The target was the addiction module toxin RelE from Lactobacillus, possibly represented by a single domain. Its site comprised the N-terminal loop and neighbouring helices, which presented a mixture of acidic, aromatic and aliphatic side chains.

Target sequence: MFEFEYYDWDEFSNFLESLPEKERVKFAGTIAKIENRGFYVAAKQRWTRKISGQINLLEIRSKFSSNIVRAPYFRSSNGKYVITHGFRKKSQKMPKKELDKALERRRLYEERYGVD

Starting nanobody (VHH) binder: QLQLVESGGGLVQAGGSLRLSCTASGSAPAMGWFRQGPGKEREFVAVIYALSGNTYYVDSVKGRFTISRDNAKNTLYLQMNSLKSEDTAVYYCAANKGLAYEFDYWGKGTRVTVSS

All complexes were models, so every binding outcome was a prediction rather than a measurement. Residues were numbered sequentially along each chain, without an antibody numbering scheme. Each variant introduced mutations into the best binder so far, termed the parent, and was compared with it.

The first variant, p.Tyr49Arg/p.Leu51Lys/p.Leu99Val/p.Tyr101Gly, replaced side chains that rested, respectively, on target Glu3; on Tyr6, Trp9, Leu16 and Ile31; on Tyr7 and Tyr113; and on Glu5, Asn78 and Lys80. It greatly underperformed the parent in silico and could not be placed reliably. Burying a lysine among hydrophobic residues may have contributed, although no mutation was isolated.

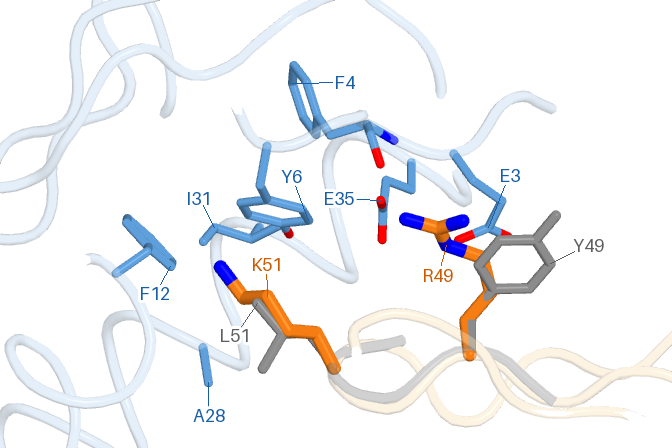
Binder p.Leu51Lys/p.Tyr49Arg is overlaid on the parent's pose near target Glu3, Tyr6 and Ile31, with old side chains gray, new ones orange and target residues blue. The close-ups each come from a single predicted structure, whose polar contacts are dashed; the text counts only contacts that most of the models share.

The mutation p.Ser27Glu replaced a serine hydrogen-bonded to target Trp9. In silico, it underperformed by a wide margin. No dependable complex emerged, suggesting that a longer, charged side chain was a poor substitute for the small hydroxyl beside the indole.

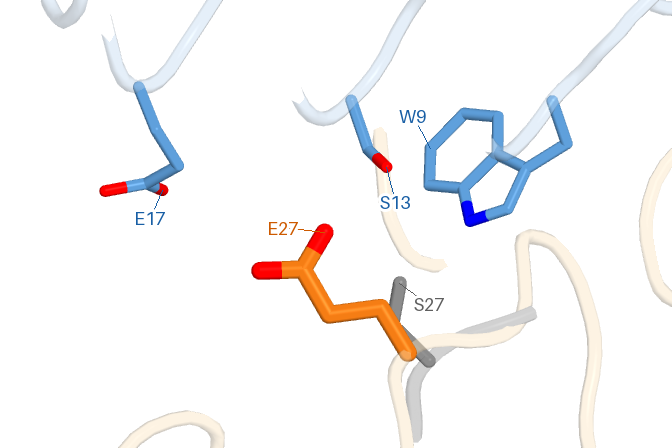
Binder p.Ser27Glu is overlaid near target Trp9, Ser13 and Glu17.

In p.Asn54Arg, the original asparagine hydrogen-bonded to target Glu3 and Asn36. The variant roughly matched the parent in silico and was not retained. Arginine kept the Asn36 bond, formed a salt bridge with Glu3, and reached target Met1 and the backbones of Phe2 and Glu35. Binder Tyr56, however, lost its bond to Glu3, perhaps offsetting these gains.

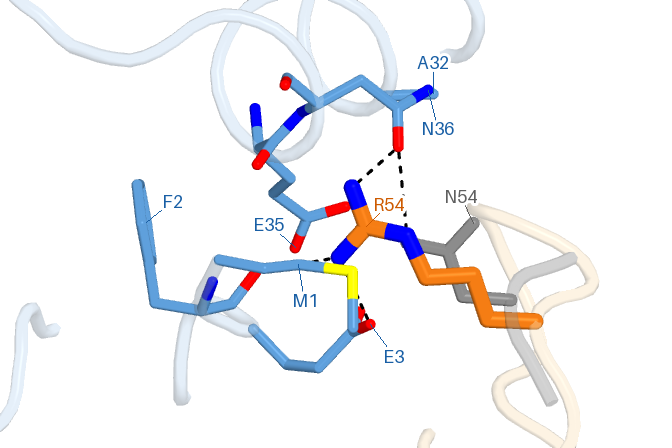
Binder p.Asn54Arg is shown with target Met1, Phe2, Glu3, Glu35 and Asn36.

Next, p.Leu51Ile altered the leucine lying against target Tyr6, Trp9, Leu16 and Ile31. This variant outperformed the parent in silico and took its place. Isoleucine stayed against target Trp9 and Ile31 but exchanged Tyr6 and Leu16 for Ala28. Since the isomers are similarly hydrophobic, the benefit probably came from shape, with branching nearer the backbone fitting this patch better.

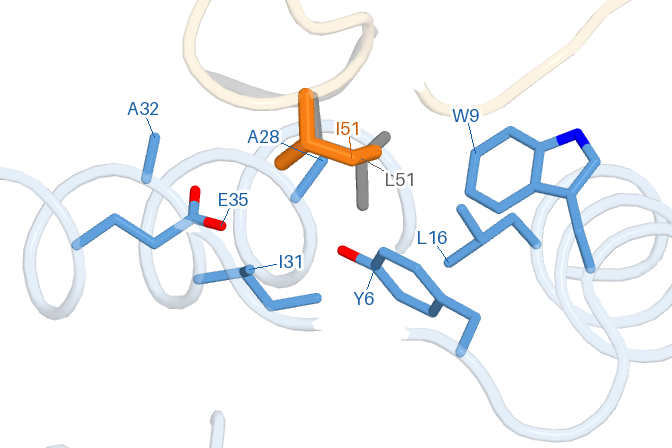
Binder p.Leu51Ile is shown among target Trp9, Leu16, Ala28 and Ile31.

The variant p.Ser52Phe/p.Lys97Tyr/p.Gly98Lys/p.Ala100Asn changed a serine bonded to target Glu3, a lysine paired with Asp10, a glycine grazing Glu5 and Tyr6, and an alanine contacting Glu5 and Tyr113. It underperformed severely in silico, with no trustworthy placement. Lost polar bonds and added bulk were both plausible causes.

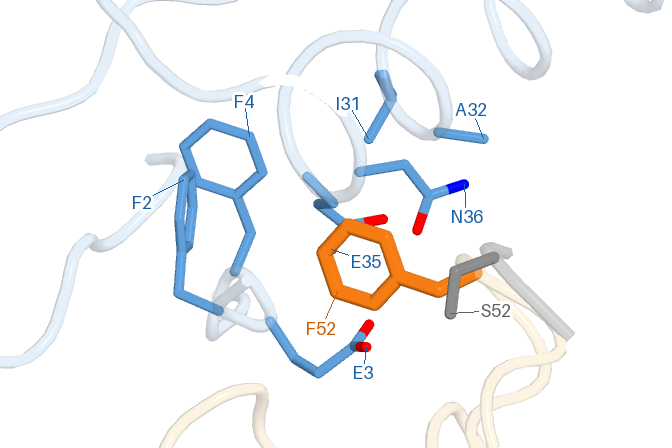
Binder p.Ser52Phe is overlaid near target Glu3, Ala32 and Glu35.

In p.Ser27Asp/p.Ile51Asp/p.Leu99Lys/p.Tyr101Gly, the serine and isoleucine had engaged the target's Trp9 region, the leucine its Tyr7, Tyr109 and Tyr113, and the tyrosine its Lys80. The combination heavily underperformed in silico. Its binding mode was unresolved, possibly because charges at nonpolar contacts are costly to desolvate.

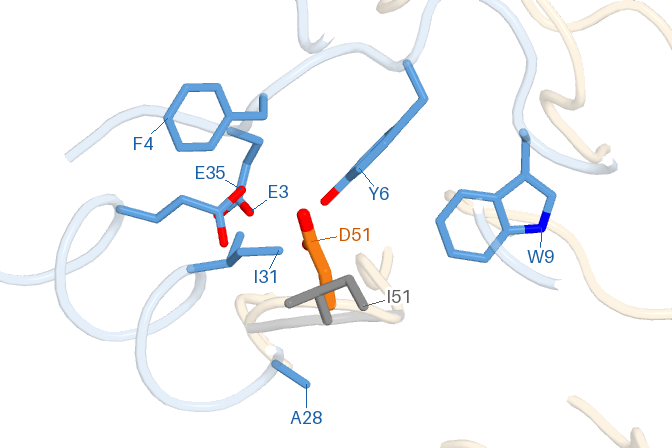
Binder p.Ile51Asp is overlaid near target Trp9, Ala28 and Ile31.

The mutation p.Pro29Ala removed a proline that leaned on target Tyr6 and Trp9. It outperformed the parent in silico and was carried forward with p.Leu51Ile. Alanine touched only Trp9, while binder Lys97 gained packing against target Trp9 and Asp10. Releasing proline's backbone constraint may have let the neighbouring loops settle more favourably.

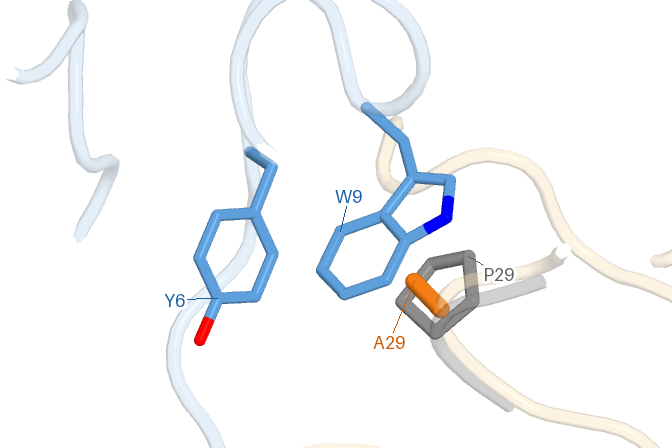
Binder p.Pro29Ala is shown beside target Tyr6 and Trp9.

With p.Ile51Phe/p.Ser52Gly/p.Lys97Thr/p.Ala100Ile, the affected residues had contacted, in order, the target's Ile31 patch, Glu3, Trp9 and Asp10, and Glu5 and Tyr113. The variant underperformed sharply in silico and yielded no credible complex. Crowding by phenylalanine or loss of the salt bridge could have contributed.

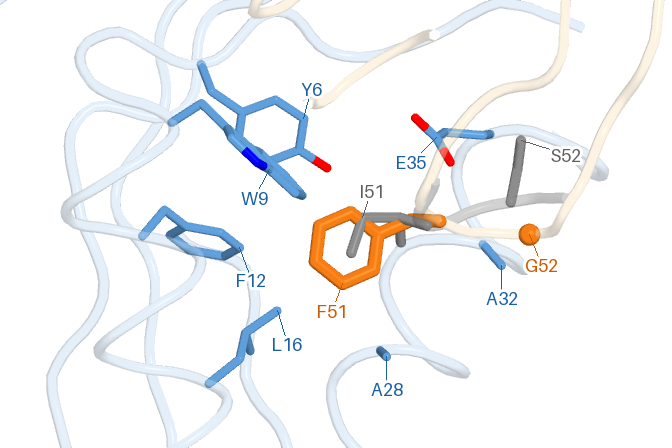
Binder p.Ile51Phe/p.Ser52Gly is overlaid near target Trp9, Leu16, Ala28 and Glu35.

The variant p.Lys97Ile/p.Gly98Asn/p.Leu99Trp/p.Ala100Tyr rewrote a stretch of the third binding loop that paired with target Asp10, hydrogen-bonded to Glu5 and Tyr6, and covered Tyr7, Tyr109 and Tyr113. In silico, it greatly underperformed. Binder Trp99 packed extensively among the target tyrosines and Tyr100 met target Tyr113, but binder Ile97 and Asn98 made only glancing contact. The aromatic packing apparently could not make up for losses that included the salt bridge.

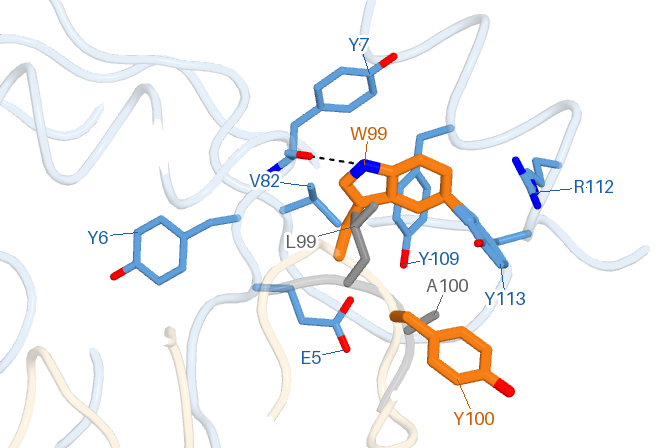
Binder p.Leu99Trp/p.Ala100Tyr is shown with target Tyr6, Tyr7, Tyr109, Arg112 and Tyr113.

In p.Tyr56Trp, the original tyrosine touched target Met1 and hydrogen-bonded to Glu3. The variant underperformed the parent in silico. Tryptophan found no lasting contact, and binder Lys97 no longer packed against target Trp9. The larger ring, lacking the hydroxyl, probably could not reproduce tyrosine's fit.

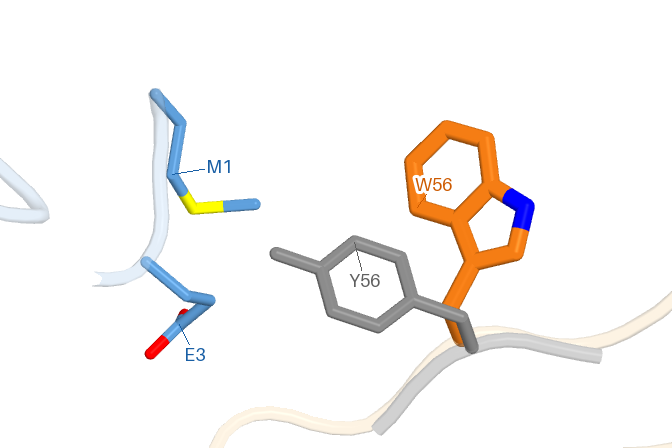
Binder p.Tyr56Trp is shown with target Met1 and Glu3.

The variant p.Tyr49Phe/p.Asn54Arg/p.Ala100Trp/p.Glu102Asp changed a tyrosine against target Glu3, an asparagine bonded to Glu3 and Asn36, an alanine contacting Glu5 and Tyr113, and a glutamate without a stable partner. It outperformed in silico, and all four mutations passed into the new parent. Binder Trp100 lay along target Glu3, Phe4 and Glu5 and hydrogen-bonded to that segment. Binder Arg54 formed a salt bridge with target Glu3, against which binder Phe49 also packed, while Asp102 of the binder remained unengaged. Binder Leu99 exchanged target Tyr7 for Glu5, and binder Tyr56 lost its hydrogen bond. Because p.Asn54Arg alone had been neutral, the tryptophan was a plausible contributor, but its effect was not isolated.

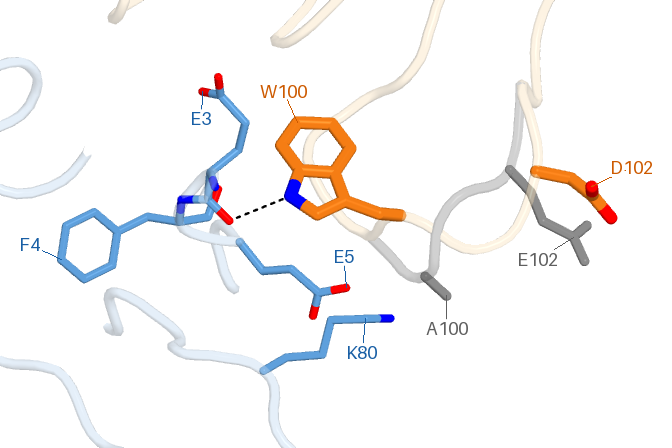
Binder p.Ala100Trp/p.Glu102Asp is shown near target Glu3, Phe4, Glu5 and Lys80, with the earlier binder overlaid.

Next, p.Ala29Phe/p.Phe49Tyr/p.Leu99Ser/p.Trp100Val altered residues packed against target Trp9, the Glu3 to Glu5 segment, Tyr109 and Tyr113. It underperformed the new parent substantially in silico, and its position on the target was uncertain. Shrinking the third loop's side chains or crowding Trp9 may have been responsible.

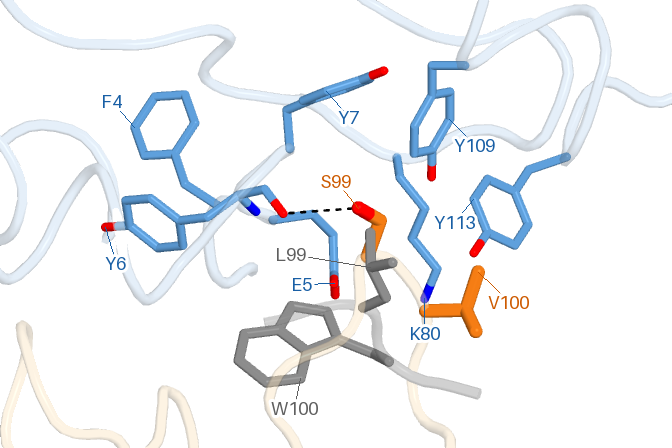
Binder p.Trp100Val/p.Leu99Ser is shown with target Phe4, Glu5, Tyr109 and Tyr113.

The mutation p.Lys97Trp replaced the lysine that lay against target Trp9 and formed a salt bridge with Asp10. This change alone underperformed severely in silico, leaving no reliable complex. Every variant lacking this lysine fared poorly, consistent with a need for its charge and slender shape.

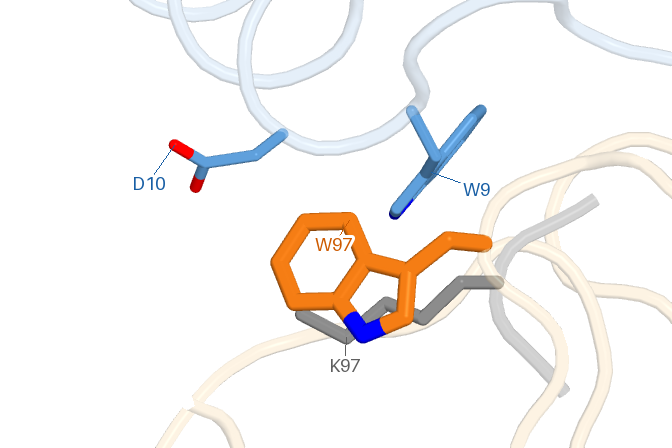
Binder p.Lys97Trp is shown beside target Trp9 and Asp10.

In p.Ser52Asn/p.Arg54Val/p.Tyr56Lys/p.Tyr101Met, the first three positions had surrounded target Glu3, with arginine also reaching Met1, Phe2 and Asn36, while the last touched Tyr113. The variant underperformed by a large margin in silico. Binder Asn52 bonded to target Glu35, binder Lys56 paired with target Glu3, and binder Met101 met target Glu5, but the valine made no persistent contact. The new interactions seemingly could not replace the earlier network.

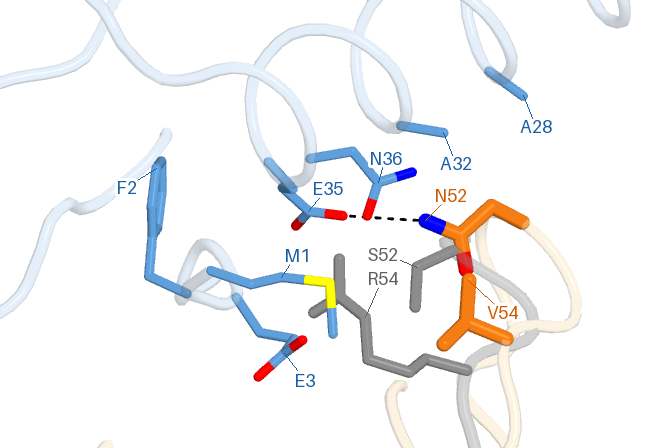
Binder p.Arg54Val/p.Ser52Asn is shown with target Met1, Glu3, Glu35 and Asn36.

The variant p.Ser27Thr/p.Ser52Asp/p.Leu99Asn/p.Tyr101Asn replaced the serines bonded to target Trp9 and Glu3 and the residues packed around Tyr113. In silico it heavily underperformed, with no well-defined binding mode. Reduced hydrophobic packing and an added charge near an acidic surface were possible reasons.

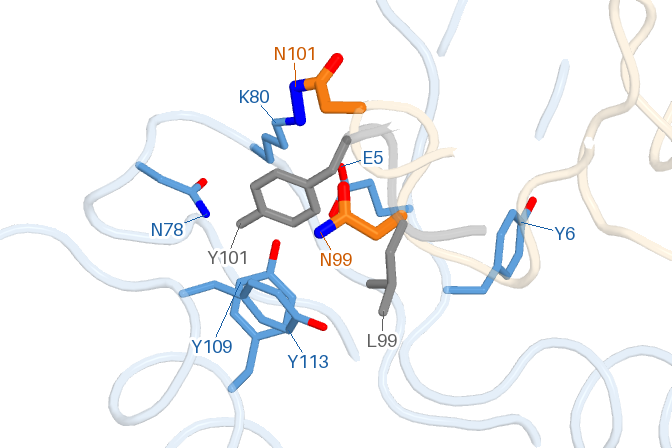
Binder p.Leu99Asn/p.Tyr101Asn is shown with target Glu5, Lys80, Tyr109 and Tyr113.

On its own, p.Ser52Asp exchanged the hydroxyl bonded to target Glu3 for a carboxylate. It greatly underperformed in silico. Aspartate touched target Ala32 but sat close to the negative charges of Glu3 and Glu35. Repulsion probably outweighed the new bonds that binder Arg54 and Tyr56 made to those glutamates.

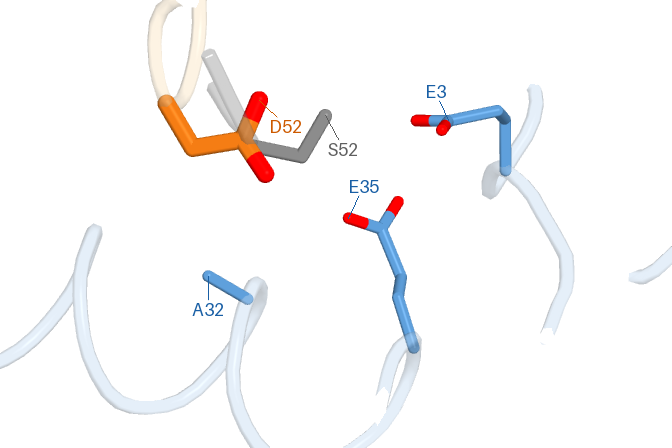
Binder p.Ser52Asp is shown with target Glu3, Ala32 and Glu35.

With p.Ser27Asp/p.Ser52Lys/p.Arg54Lys/p.Gly98Glu, the changes fell on residues bonded to target Trp9, the Glu3 region and the Tyr6 backbone. The variant underperformed sharply in silico and could not be positioned with confidence, so no contacts were available to explain the result.

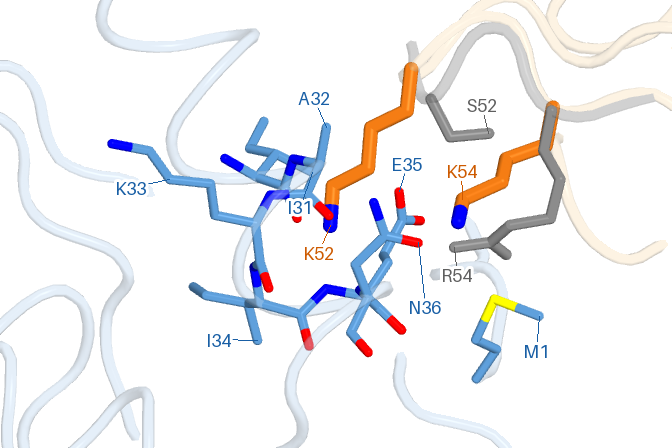
Binder p.Arg54Lys/p.Ser52Lys is overlaid near target Met1, Ala32, Glu35 and Asn36.

In p.Phe49Arg/p.Ser52Leu/p.Leu99Asn/p.Trp100Lys, the original residues had held the target's Glu3 to Glu5 segment, Tyr109 and Tyr113. In silico, the combination underperformed severely. Binder Arg49 formed salt bridges with target Glu3 and Glu35, but binder Arg54 left target Met1, Phe2 and Glu3 for Glu35. Binder Asn99 only brushed the surface, and the new lysine kept just a backbone bond to target Glu5. The added charge pairs apparently did not compensate for the lost packing.

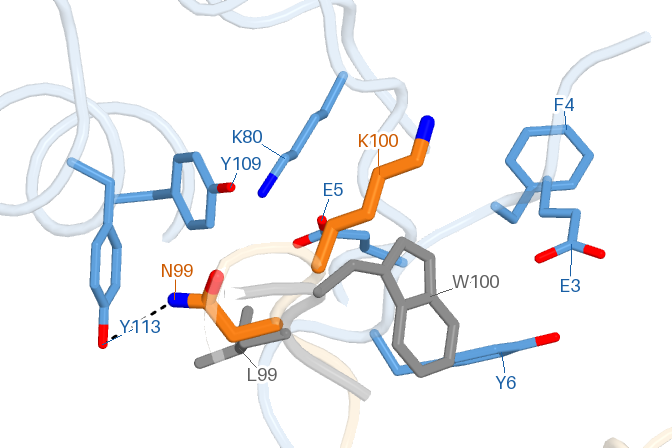
Binder p.Trp100Lys/p.Leu99Asn is shown with target Glu3, Phe4, Glu5 and Tyr113.

The variant p.Ser27Lys/p.Ala28Pro/p.Ile51Trp/p.Gly98Asn changed a serine bonded to target Trp9, an alanine skimming it, an isoleucine against Trp9 and Ile31, and a glycine bonded to the Tyr6 backbone. It underperformed by a wide margin in silico and gave no dependable complex. Excess bulk around Trp9 was one possible cause.

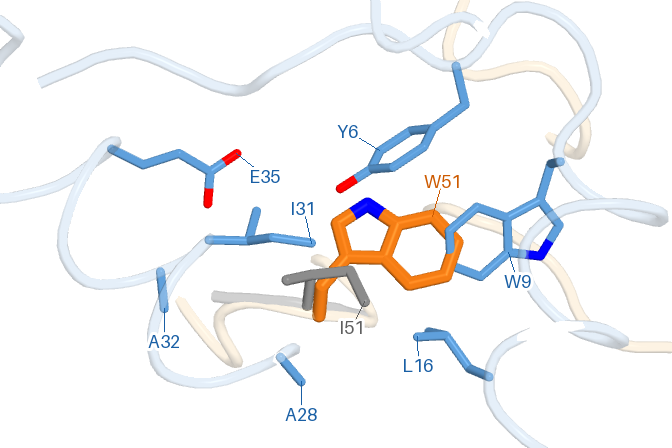
Binder p.Ile51Trp is overlaid near target Tyr6, Trp9, Leu16 and Ile31.

The best design overall was p.Pro29Ala/p.Tyr49Phe/p.Leu51Ile/p.Asn54Arg/p.Ala100Trp/p.Glu102Asp. It far outperformed the starting nanobody in silico, and its interface was predicted with confidence.

Final sequence: QLQLVESGGGLVQAGGSLRLSCTASGSAAAMGWFRQGPGKEREFVAVIFAISGRTYYVDSVKGRFTISRDNAKNTLYLQMNSLKSEDTAVYYCAANKGLWYDFDYWGKGTRVTVSS

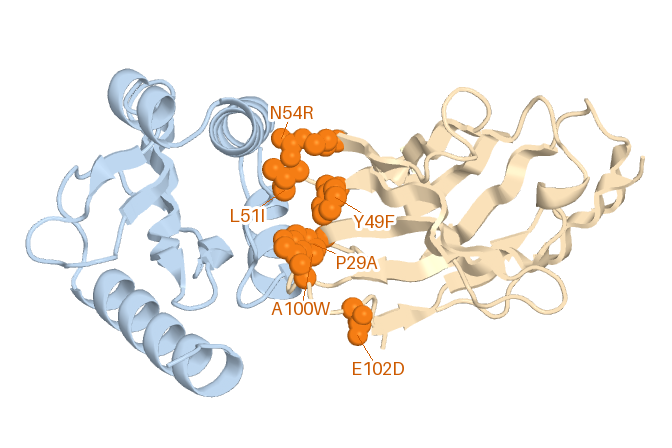
The final complex is shown with the target pale blue, the binder pale orange and side chains differing from the start as orange spheres.

Taken together, the predictions favoured a binder that enclosed target Trp9 with compact side chains: a hydrogen-bonding serine at binder position 27, alanines at 29 and 50, and an isoleucine at 51 that also reached target Ile31. Binder Lys97 completed this group and paired with target Asp10. Around target Glu3, the preferred design offered a small neutral hydrogen-bond donor at 52, an aromatic ring at 49 and arginine at 54, although asparagine served about equally well in the single comparison. In the binder's third loop, Gly98 bonded to the backbone of target Tyr6, while large hydrophobic residues at 99 to 101 covered the target's N-terminal segment, Tyr109 and Tyr113.

The clearest predicted liabilities were glutamate at binder position 27, aspartate at 52, and tryptophan at 97 or, less severely, at 56. Combined mutations also argued, less directly, against charged or aromatic residues at 51, replacement of the glycine at 98, and small or polar residues in place of the hydrophobic ones at 99 to 101. Extra contacts did not improve predicted binding when they came at the expense of this core.